# Side-chain replacements in a minibinder against a MaoC family dehydratase

An exposed strand edge poses a chemical problem: its backbone needs hydrogen-bond partners, while the mixed nonpolar and charged surface around it needs matching side chains. Here that edge belongs to a MaoC family dehydratase from Sphingomonadales, and the binder is a 73-residue minibinder. Every structure and every effect on binding below is a computational judgment, not a measurement.

Target sequence: MTEPAAPQPAPEPAAAPEPAEALALFETLPVLGKGPYWQDLAPGLVGRTLRRTITEADLVGFIGVTGMTEAIFIDAAYPGAAIPGRLVPAALTQCLIEGMLFQTLIQGVGLALLEIHTRAHAPVRVGDSIWATVAIADIRPTSKLNRAIVTQEVTVFNQEGTRVLSYTVKRLAAGRP

Starting binder: GESSWSIKLLDYDELVFNNPSFGFDSFLGSKVRADPSSDDGDSVEEMELPKDDPNAFLRLLALLSSRSSFYRR

Here is the predicted structure of the unmutated complex.
């Protein structure tokens, strides 16, 4: 039996750019994942986020930055809790969904948050995997500035398909230059 | 068990339509209206988000959401 041919060595990496050259690349290369301008949206468009698991680290980090140290969120055996487990405040669920939108739909085009209206429908716990549908409900162009107020209806589900949260958000969105 | 809440940036209509400088960094130091129960209309509050606390919005959001009845006996 012949030995298989030896793999070729990996090609040499390209020489690293000098710092000034690297900074020029930063300024000139397009950002991957840039979101659509308001002109590229239409009422009735619907998409969804990836699904992600909420972890203990997410919860502890959220408690840390918000000071949300109410016993029900820091004591898994809290006797006042109606359900077992590490309970997730609805605000954390909403922030994690928003984070996925900021990296996609809103990336580079979200100018301001104007309104949020949120409704909680069911509990969420560490270990749940969440995802959302996002529907464009309305686009209201501004009178002068090539911007629009975009209304989004967001519905959040867990891994079982249970609706856990819904919210309407109005954002100022950029227009195509 | 369902509960609801809202946050709205006050007076944004005029600024949004006419102010070219209005944007993300204008949110801190701005007045918001917070409604801890949209269904009841209870205790709607206006407040200014402090410019020097980058977590002020998250703290407000956490406070509004903490009253979910699903979790408590």
């Amino acid at each position: 039996m012949t030995e298989p041919a030896a793999p070729q060595p990996a090609p040499e990496p390209a020489a690293a750019p000098e710092p000034a050259e690297a900074l020029a690349l930063f300024e000139t290369l397009p950002v991957l994942g840039k979101g659509p301008y308001w002109q590229d949206l239409a009422p009735g468009l619907v998409g969804r986020t990836l699904r992600r698991t909420i972890t203990e680290a997410d919860l502890v980090g959220f408690i840390g930055v918000t000071g949300m140290t109410e016993a029900i969120f820091i004591d898994a055996a809290y006797p006042g809790a109606a359900i077992p487990g590490r309970l997730v405040p609805a605000a954390l669920t909403q922030c994690l969904i928003e984070g996925m939108l900021f990296q996609t739909l809103i990336q580079g085009v979200g100018l301001a948050l104007l309104e949020i209206h949120t409704r909680a429908h069911a509990p969420v716990r560490v270990g749940d995997s969440i995802w959302a549908t996002v529907a464009i409900a309305d686009i209201r162009p501004t009178s002068k500035l090539n911007r629009a107020i975009v209304t989004q209806e967001v519905t959040v589900f867990n891994q079982e398909g249970t609706r856990v949260l819904s919210y309407t958000v109005k954002r100022l969105a950029a227009g195509r230059p | 068990g369902e509960s609801s809440w809202s946050i709205k940036l006050l007076d944004y209509d005029e600024l949004v339509f006419n102010n070219p400088s209005f944007g993300f960094d204008s949110f801190l130091g701005s007045k918001v209206r917070a409604d801890p129960s949209s269904d009841d209309g209870d205790s709607v509050e206006e407040m200014e988000l402090p410019k020097d606390d980058p977590n002020a919005f998250l703290r407000l959001l956490a406070l509004l959401s903490s009253r979910s009845s699903f979790y408590r006996r």

The binder's first strand pairs with the target's edge, from Leu114 to Ala120. Its first helix lies near target Leu114 and Ile149, its second meets the target's helices, and its tail reaches neighboring loops. Each mutant is compared with the parent sequence, the best design up to that point. All replacements are in the binder.

## 1. Tryptophan 5 to methionine

Due to tryptophan 5 to methionine, the predicted interaction is severely undermined. Trp5, in the first strand, rests against target Ala90, Thr118 and Ala120 and pairs with the Thr118 backbone. The mutant has no reliable placement, suggesting that a flexible chain substitutes poorly for a rigid ring.

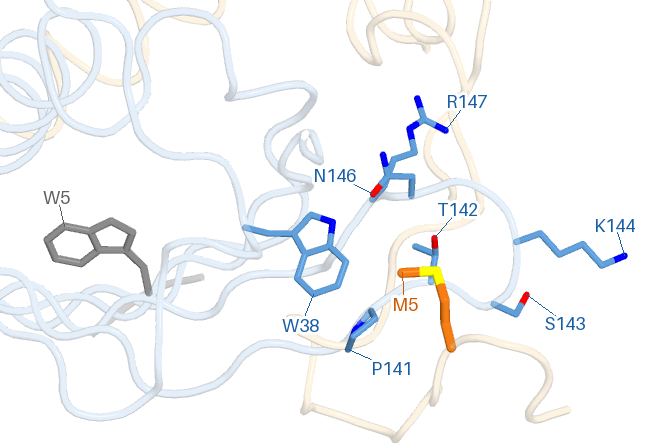
Tryptophan 5 to methionine, overlaid on the parent's pose, with the old side chain gray, the new one orange and target residues, including Trp38, Thr142 and Arg147, blue. Dashes in these pictures mark polar contacts in a single prediction; the text goes by what most predictions agree on, which may be fewer bonds.

## 2. Glutamate 2 to glycine, phenylalanine 24 to arginine

If glutamate 2 to glycine and phenylalanine 24 to arginine are introduced, the predicted verdict is major impairment. Binder Glu2 hydrogen-bonds to target His121 and forms a salt bridge with Arg163; binder Phe24 pairs with the backbone of target Leu111. No dependable complex emerges, and either loop replacement could be responsible.

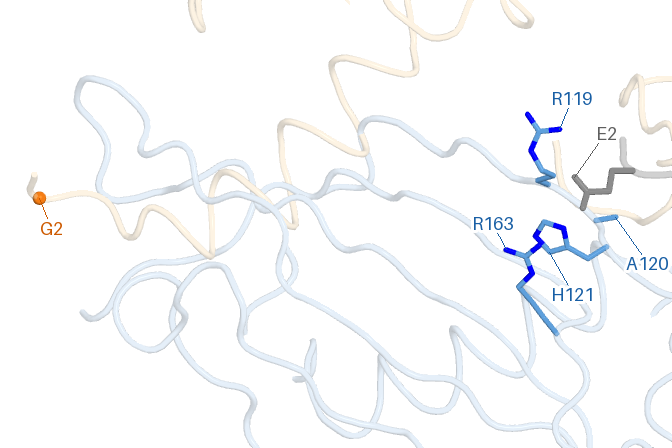
Glutamate 2 to glycine, overlaid on the parent's pose, with target Arg119, His121 and Arg163.

## 3. Valine 16 to arginine, serine 65 to methionine

In this binder, valine 16 to arginine with serine 65 to methionine reduces predicted binding. Val16, in the first helix, touches target Leu114, Ile149 and Leu172. Ser65, in the second, sits against target Ala90 and Ala91, hydrogen-bonding to the latter's backbone. The mutant's position is uncertain; charge on a nonpolar patch and crowding are both plausible causes.

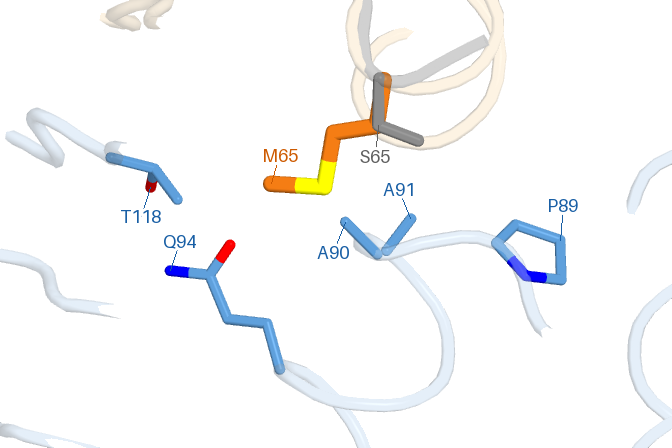
Serine 65 to methionine, with target Ala90, Ala91 and Gln94.

## 4. Tryptophan 5 to tyrosine

There is reason to expect that tryptophan 5 to tyrosine makes binding stronger. Tyr5 gives up contact with target Ala90 and Ala120, keeps the packing and backbone pairing with Thr118, and adds a hydrogen bond to Gln94. Unlike methionine, it preserves an aromatic ring, and its hydroxyl probably suits the nearby amide. This mutant becomes the parent sequence.

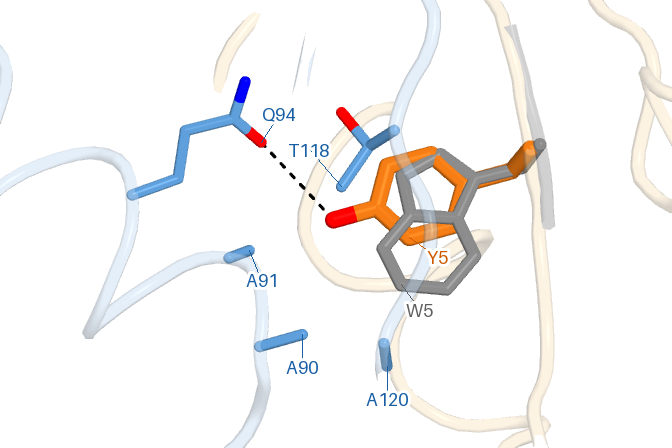
Tryptophan 5 to tyrosine, with target Ala90, Gln94 and Thr118.

## 5. Serine 65 to leucine

Due to serine 65 to leucine, the modelled interaction is badly undermined. Leu65 still touches target Ala90 and Ala91 but loses the hydrogen bond to the Ala91 backbone. Binder Phe57 also leaves target Ile116, although Tyr5 gains a hydrogen bond to target Thr118. Extra bulk may displace the helix, which would also fit the methionine mutant.

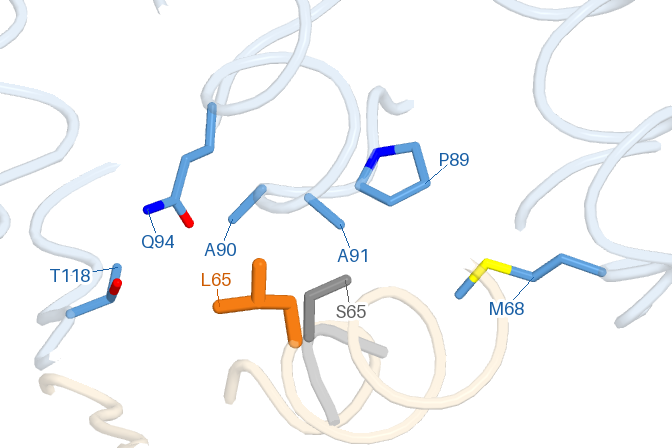
Serine 65 to leucine, with target Pro89, Ala90 and Ala91.

## 6. Phenylalanine 22 to isoleucine, leucine 61 to tryptophan

If phenylalanine 22 to isoleucine and leucine 61 to tryptophan are introduced, the computed verdict is impairment. In its loop, Ile22 retains target Ala112 but loses Leu114 and Leu172. On the second helix, Trp61 reaches beyond target Ala91 to Gln94, Ile116 and Thr118. It hydrogen-bonds to Gln94 while binder Tyr5 stops doing so, hinting at competition. Binder Glu2 also loses a salt bridge to target Arg119. Neither replacement can be blamed alone.

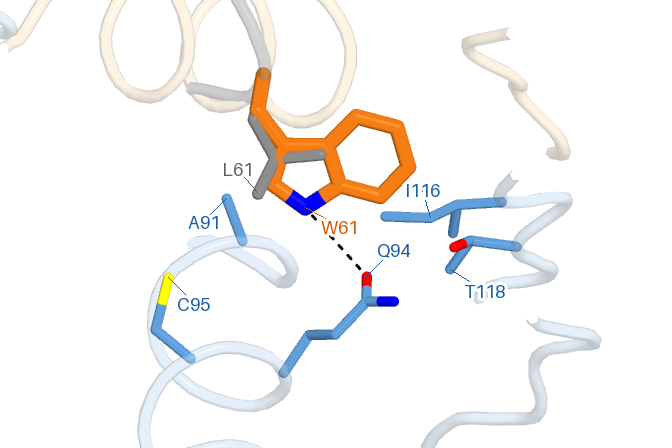
Leucine 61 to tryptophan, with target Gln94, Ile116 and Thr118.

## 7. Serine 69 to phenylalanine, tyrosine 71 to phenylalanine

In this binder, serine 69 to phenylalanine with tyrosine 71 to phenylalanine sharply reduces predicted binding. In the tail, Ser69 has no lasting target contact, whereas Tyr71 nestles among target Phe73, Ile83, Leu87, Val88 and Pro123 and hydrogen-bonds to the Val88 and Val124 backbones. The mutant finds no convincing position. Losing the hydroxyl may explain this, but so may the added ring.

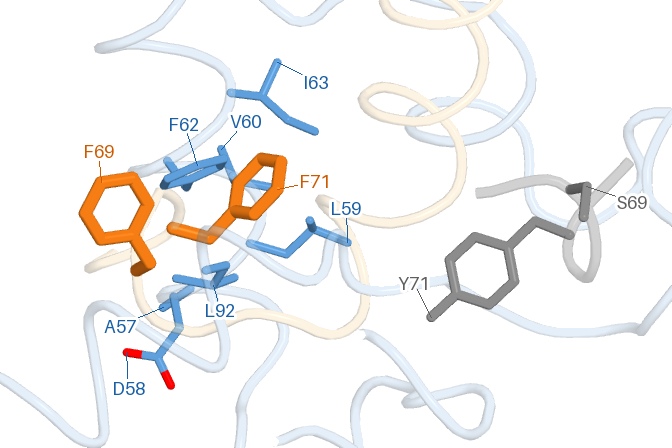
Tyrosine 71 and serine 69 to phenylalanine, overlaid on the parent's pose, with target Leu59, Phe62 and Ile63.

## 8. Asparagine 18 to aspartate

There is reason to expect that asparagine 18 to aspartate makes binding much weaker. Asn18, on the first helix, only grazes target Lys144, yet the mutant cannot be placed reliably. A carboxylate near lysine looks attractive, and the contacts do not explain the loss.

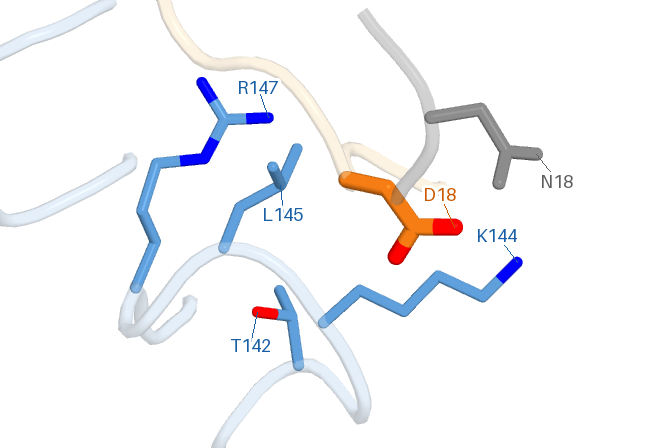
Asparagine 18 to aspartate, overlaid on the parent's pose, with target Lys144 and Arg147.

## 9. Leucine 58 to valine

Due to leucine 58 to valine, the predicted interaction is essentially undisturbed. Both side chains reach from the second helix to target Phe62 and Thr66, so a shorter nonpolar group apparently suffices. Binder Glu2 loses its salt bridge to target Arg119 without evident cost. The parent sequence keeps leucine.

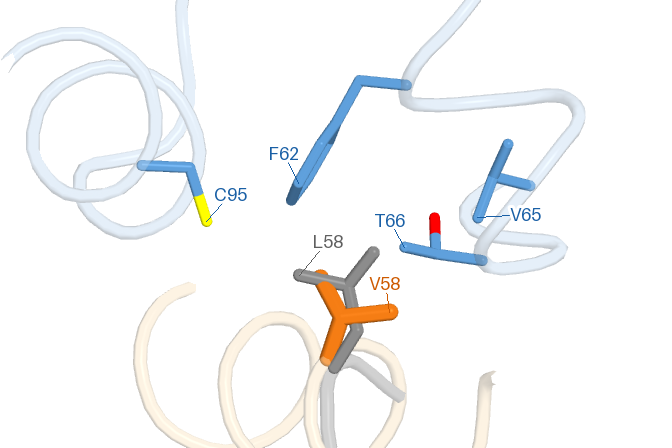
Leucine 58 to valine, with target Phe62 and Thr66.

## 10. Phenylalanine 17 to glutamate

If phenylalanine 17 to glutamate is introduced, the predicted verdict is improvement. From the first helix, both side chains lie against target Thr142 and Ser143. Glu17 adds hydrogen bonds to Ser143 and to the backbones of Ser143 and Lys144. This polar loop probably prefers an acceptor to a hydrocarbon ring. Glu17 joins Tyr5 in the parent sequence.

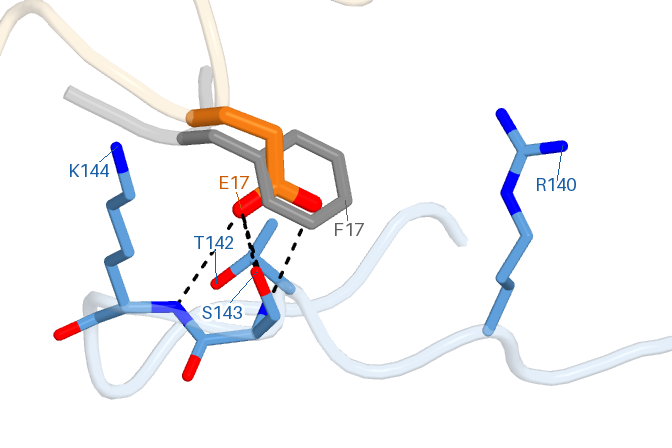
Phenylalanine 17 to glutamate, with target Thr142, Ser143 and Lys144.

## 11. Glutamate 2 to aspartate

In this binder, glutamate 2 to aspartate greatly reduces computed binding. Glu2 engages target His121 and Arg163, while the mutant has no trustworthy pose. Charge is conserved, so lost reach may matter, as it might with glycine.

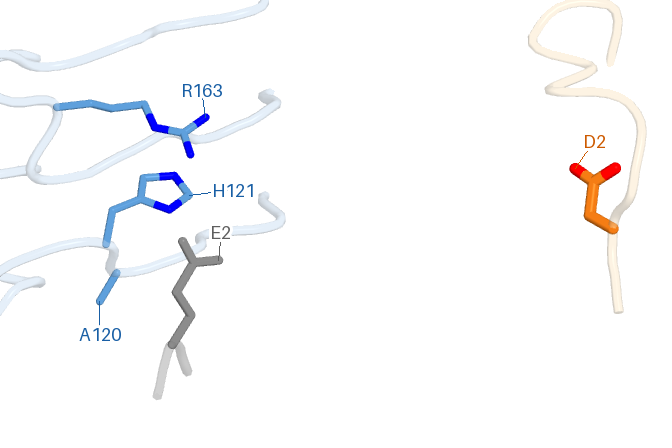
Glutamate 2 to aspartate, overlaid on the parent's pose, with target His121 and Arg163.

## 12. Tyrosine 12 to alanine

There is reason to expect that tyrosine 12 to alanine makes binding far weaker. Tyr12, on the first helix, covers target Leu114, Glu115 and Ile149 and hydrogen-bonds to Glu115. A methyl group can hardly fill either role, which likely explains why no settled complex appears.

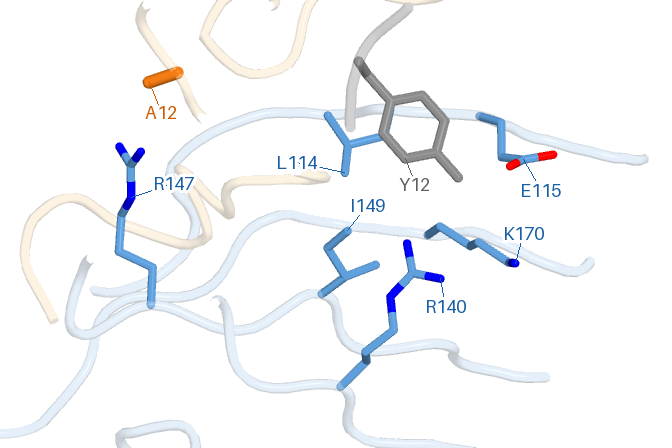
Tyrosine 12 to alanine, overlaid on the parent's pose, with target Leu114, Glu115 and Ile149.

## 13. Proline 36 to valine, asparagine 55 to leucine

Due to proline 36 to valine and asparagine 55 to leucine, the predicted interaction is reinforced. Position 36, in the second strand, makes no sustained target contact either way. On the second helix, Leu55 settles against target Val65, which Asn55 only brushes. Binder Ser66 gains a hydrogen bond to target Glu70, and binder Phe70 reaches target Ile83, while binder Arg59 loses its bond to the target's Thr66 backbone. Better nonpolar matching may help, but the credit cannot be divided. Both replacements enter the parent sequence.

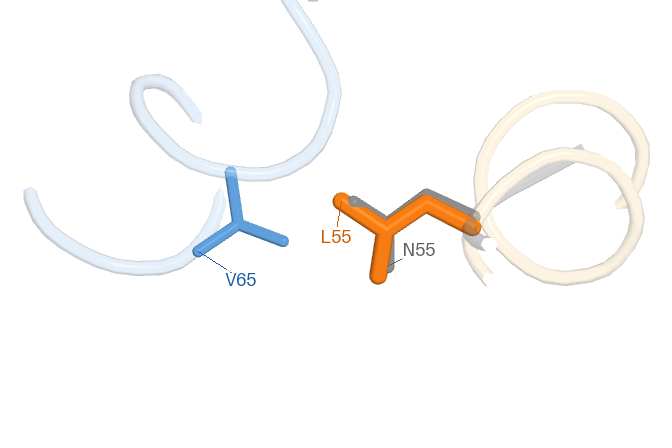
Asparagine 55 to leucine, with target Val65.

## 14. Aspartate 13 to glutamate

If aspartate 13 to glutamate is introduced, the modelled verdict is no appreciable change. The first-helix salt bridge to target Arg140 disappears, while binder Leu15 gains a backbone hydrogen bond to target Arg147. The bridge may be dispensable, or the changes may offset each other. Asp13 stays.

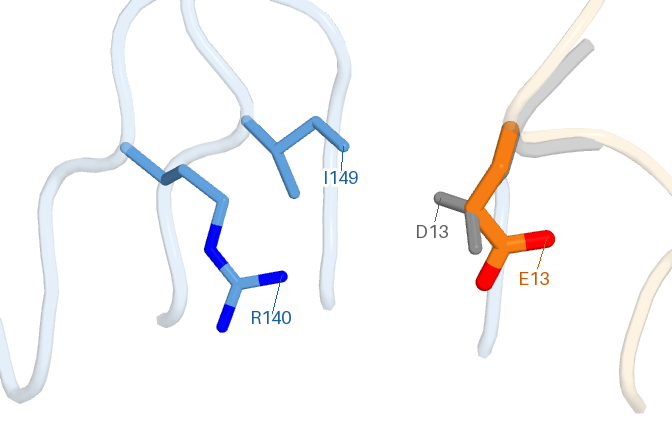
Aspartate 13 to glutamate, with target Arg140 and Ile149.

## 15. Glutamate 2 to aspartate, tyrosine 12 to phenylalanine

In this binder, glutamate 2 to aspartate with tyrosine 12 to phenylalanine steeply reduces predicted binding, leaving the pose unresolved. Phe12 lacks the hydroxyl available for bonding to target Glu115, but Asp2 alone is already damaging in mutant 11, so the hydroxyl's value is unknown. Glu2 has no persistent target contact in this parent, so reach is an incomplete explanation there.

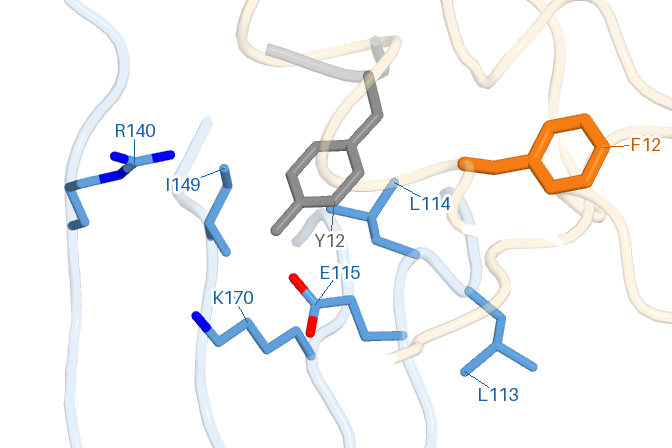
Tyrosine 12 to phenylalanine, overlaid on the parent's pose, with target Leu114, Glu115 and Ile149.

## 16. Arginine 67 to alanine

There is reason to expect that arginine 67 to alanine makes binding neither stronger nor weaker. Neither side chain on this second-helix position holds a target contact, which probably explains the tolerance. Binder Lys8 newly touches target His117, without evident benefit. Arg67 stays.

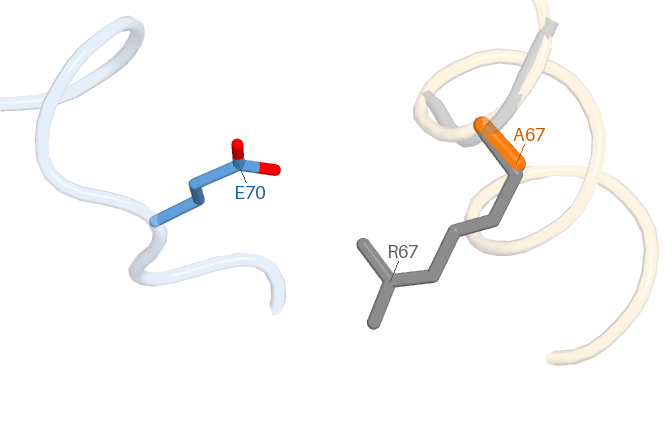
Arginine 67 to alanine, with target Glu70.

## What the target wants

The best design is mutant 13, carrying Tyr5, Glu17, Val36 and Leu55. Its interface is confidently modelled, and it is predicted to bind far better than the starting binder.

Final binder: GESSYSIKLLDYDELVENNPSFGFDSFLGSKVRADVSSDDGDSVEEMELPKDDPLAFLRLLALLSSRSSFYRR

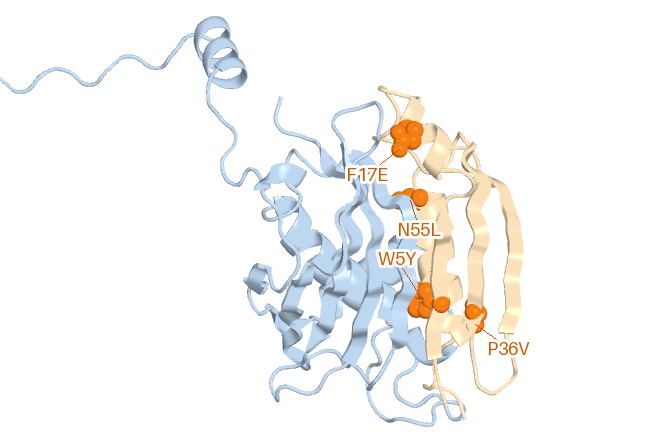
The final complex, with the target pale blue, the binder pale orange and side chains that differ from the start as orange spheres.

The predictions favor backbone pairing from binder positions 3, 5, 7 and 9 along the target's strand edge, with an aromatic residue at 5, preferably tyrosine reaching target Gln94. On the first helix, they favor Tyr12 against target Leu114 and Glu115, and an acceptor such as Glu17 at the target's Ser143 loop. On the second, they favor a small residue at 65 and accept leucine or valine at 58.

Less certainly, because these positions change only in pairs, they favor nonpolar Val16 and Phe22 over target Leu114 and Leu172, Leu55 against target Val65 (together with binder Val36), and Tyr71 in the tail's pocket.

They disfavor methionine at binder position 5, alanine at 12, bulk at 65 and, for unclear reasons, aspartate at 2 or 18. Even a conservative replacement, or a seemingly complementary charge, can carry a large predicted cost at this site.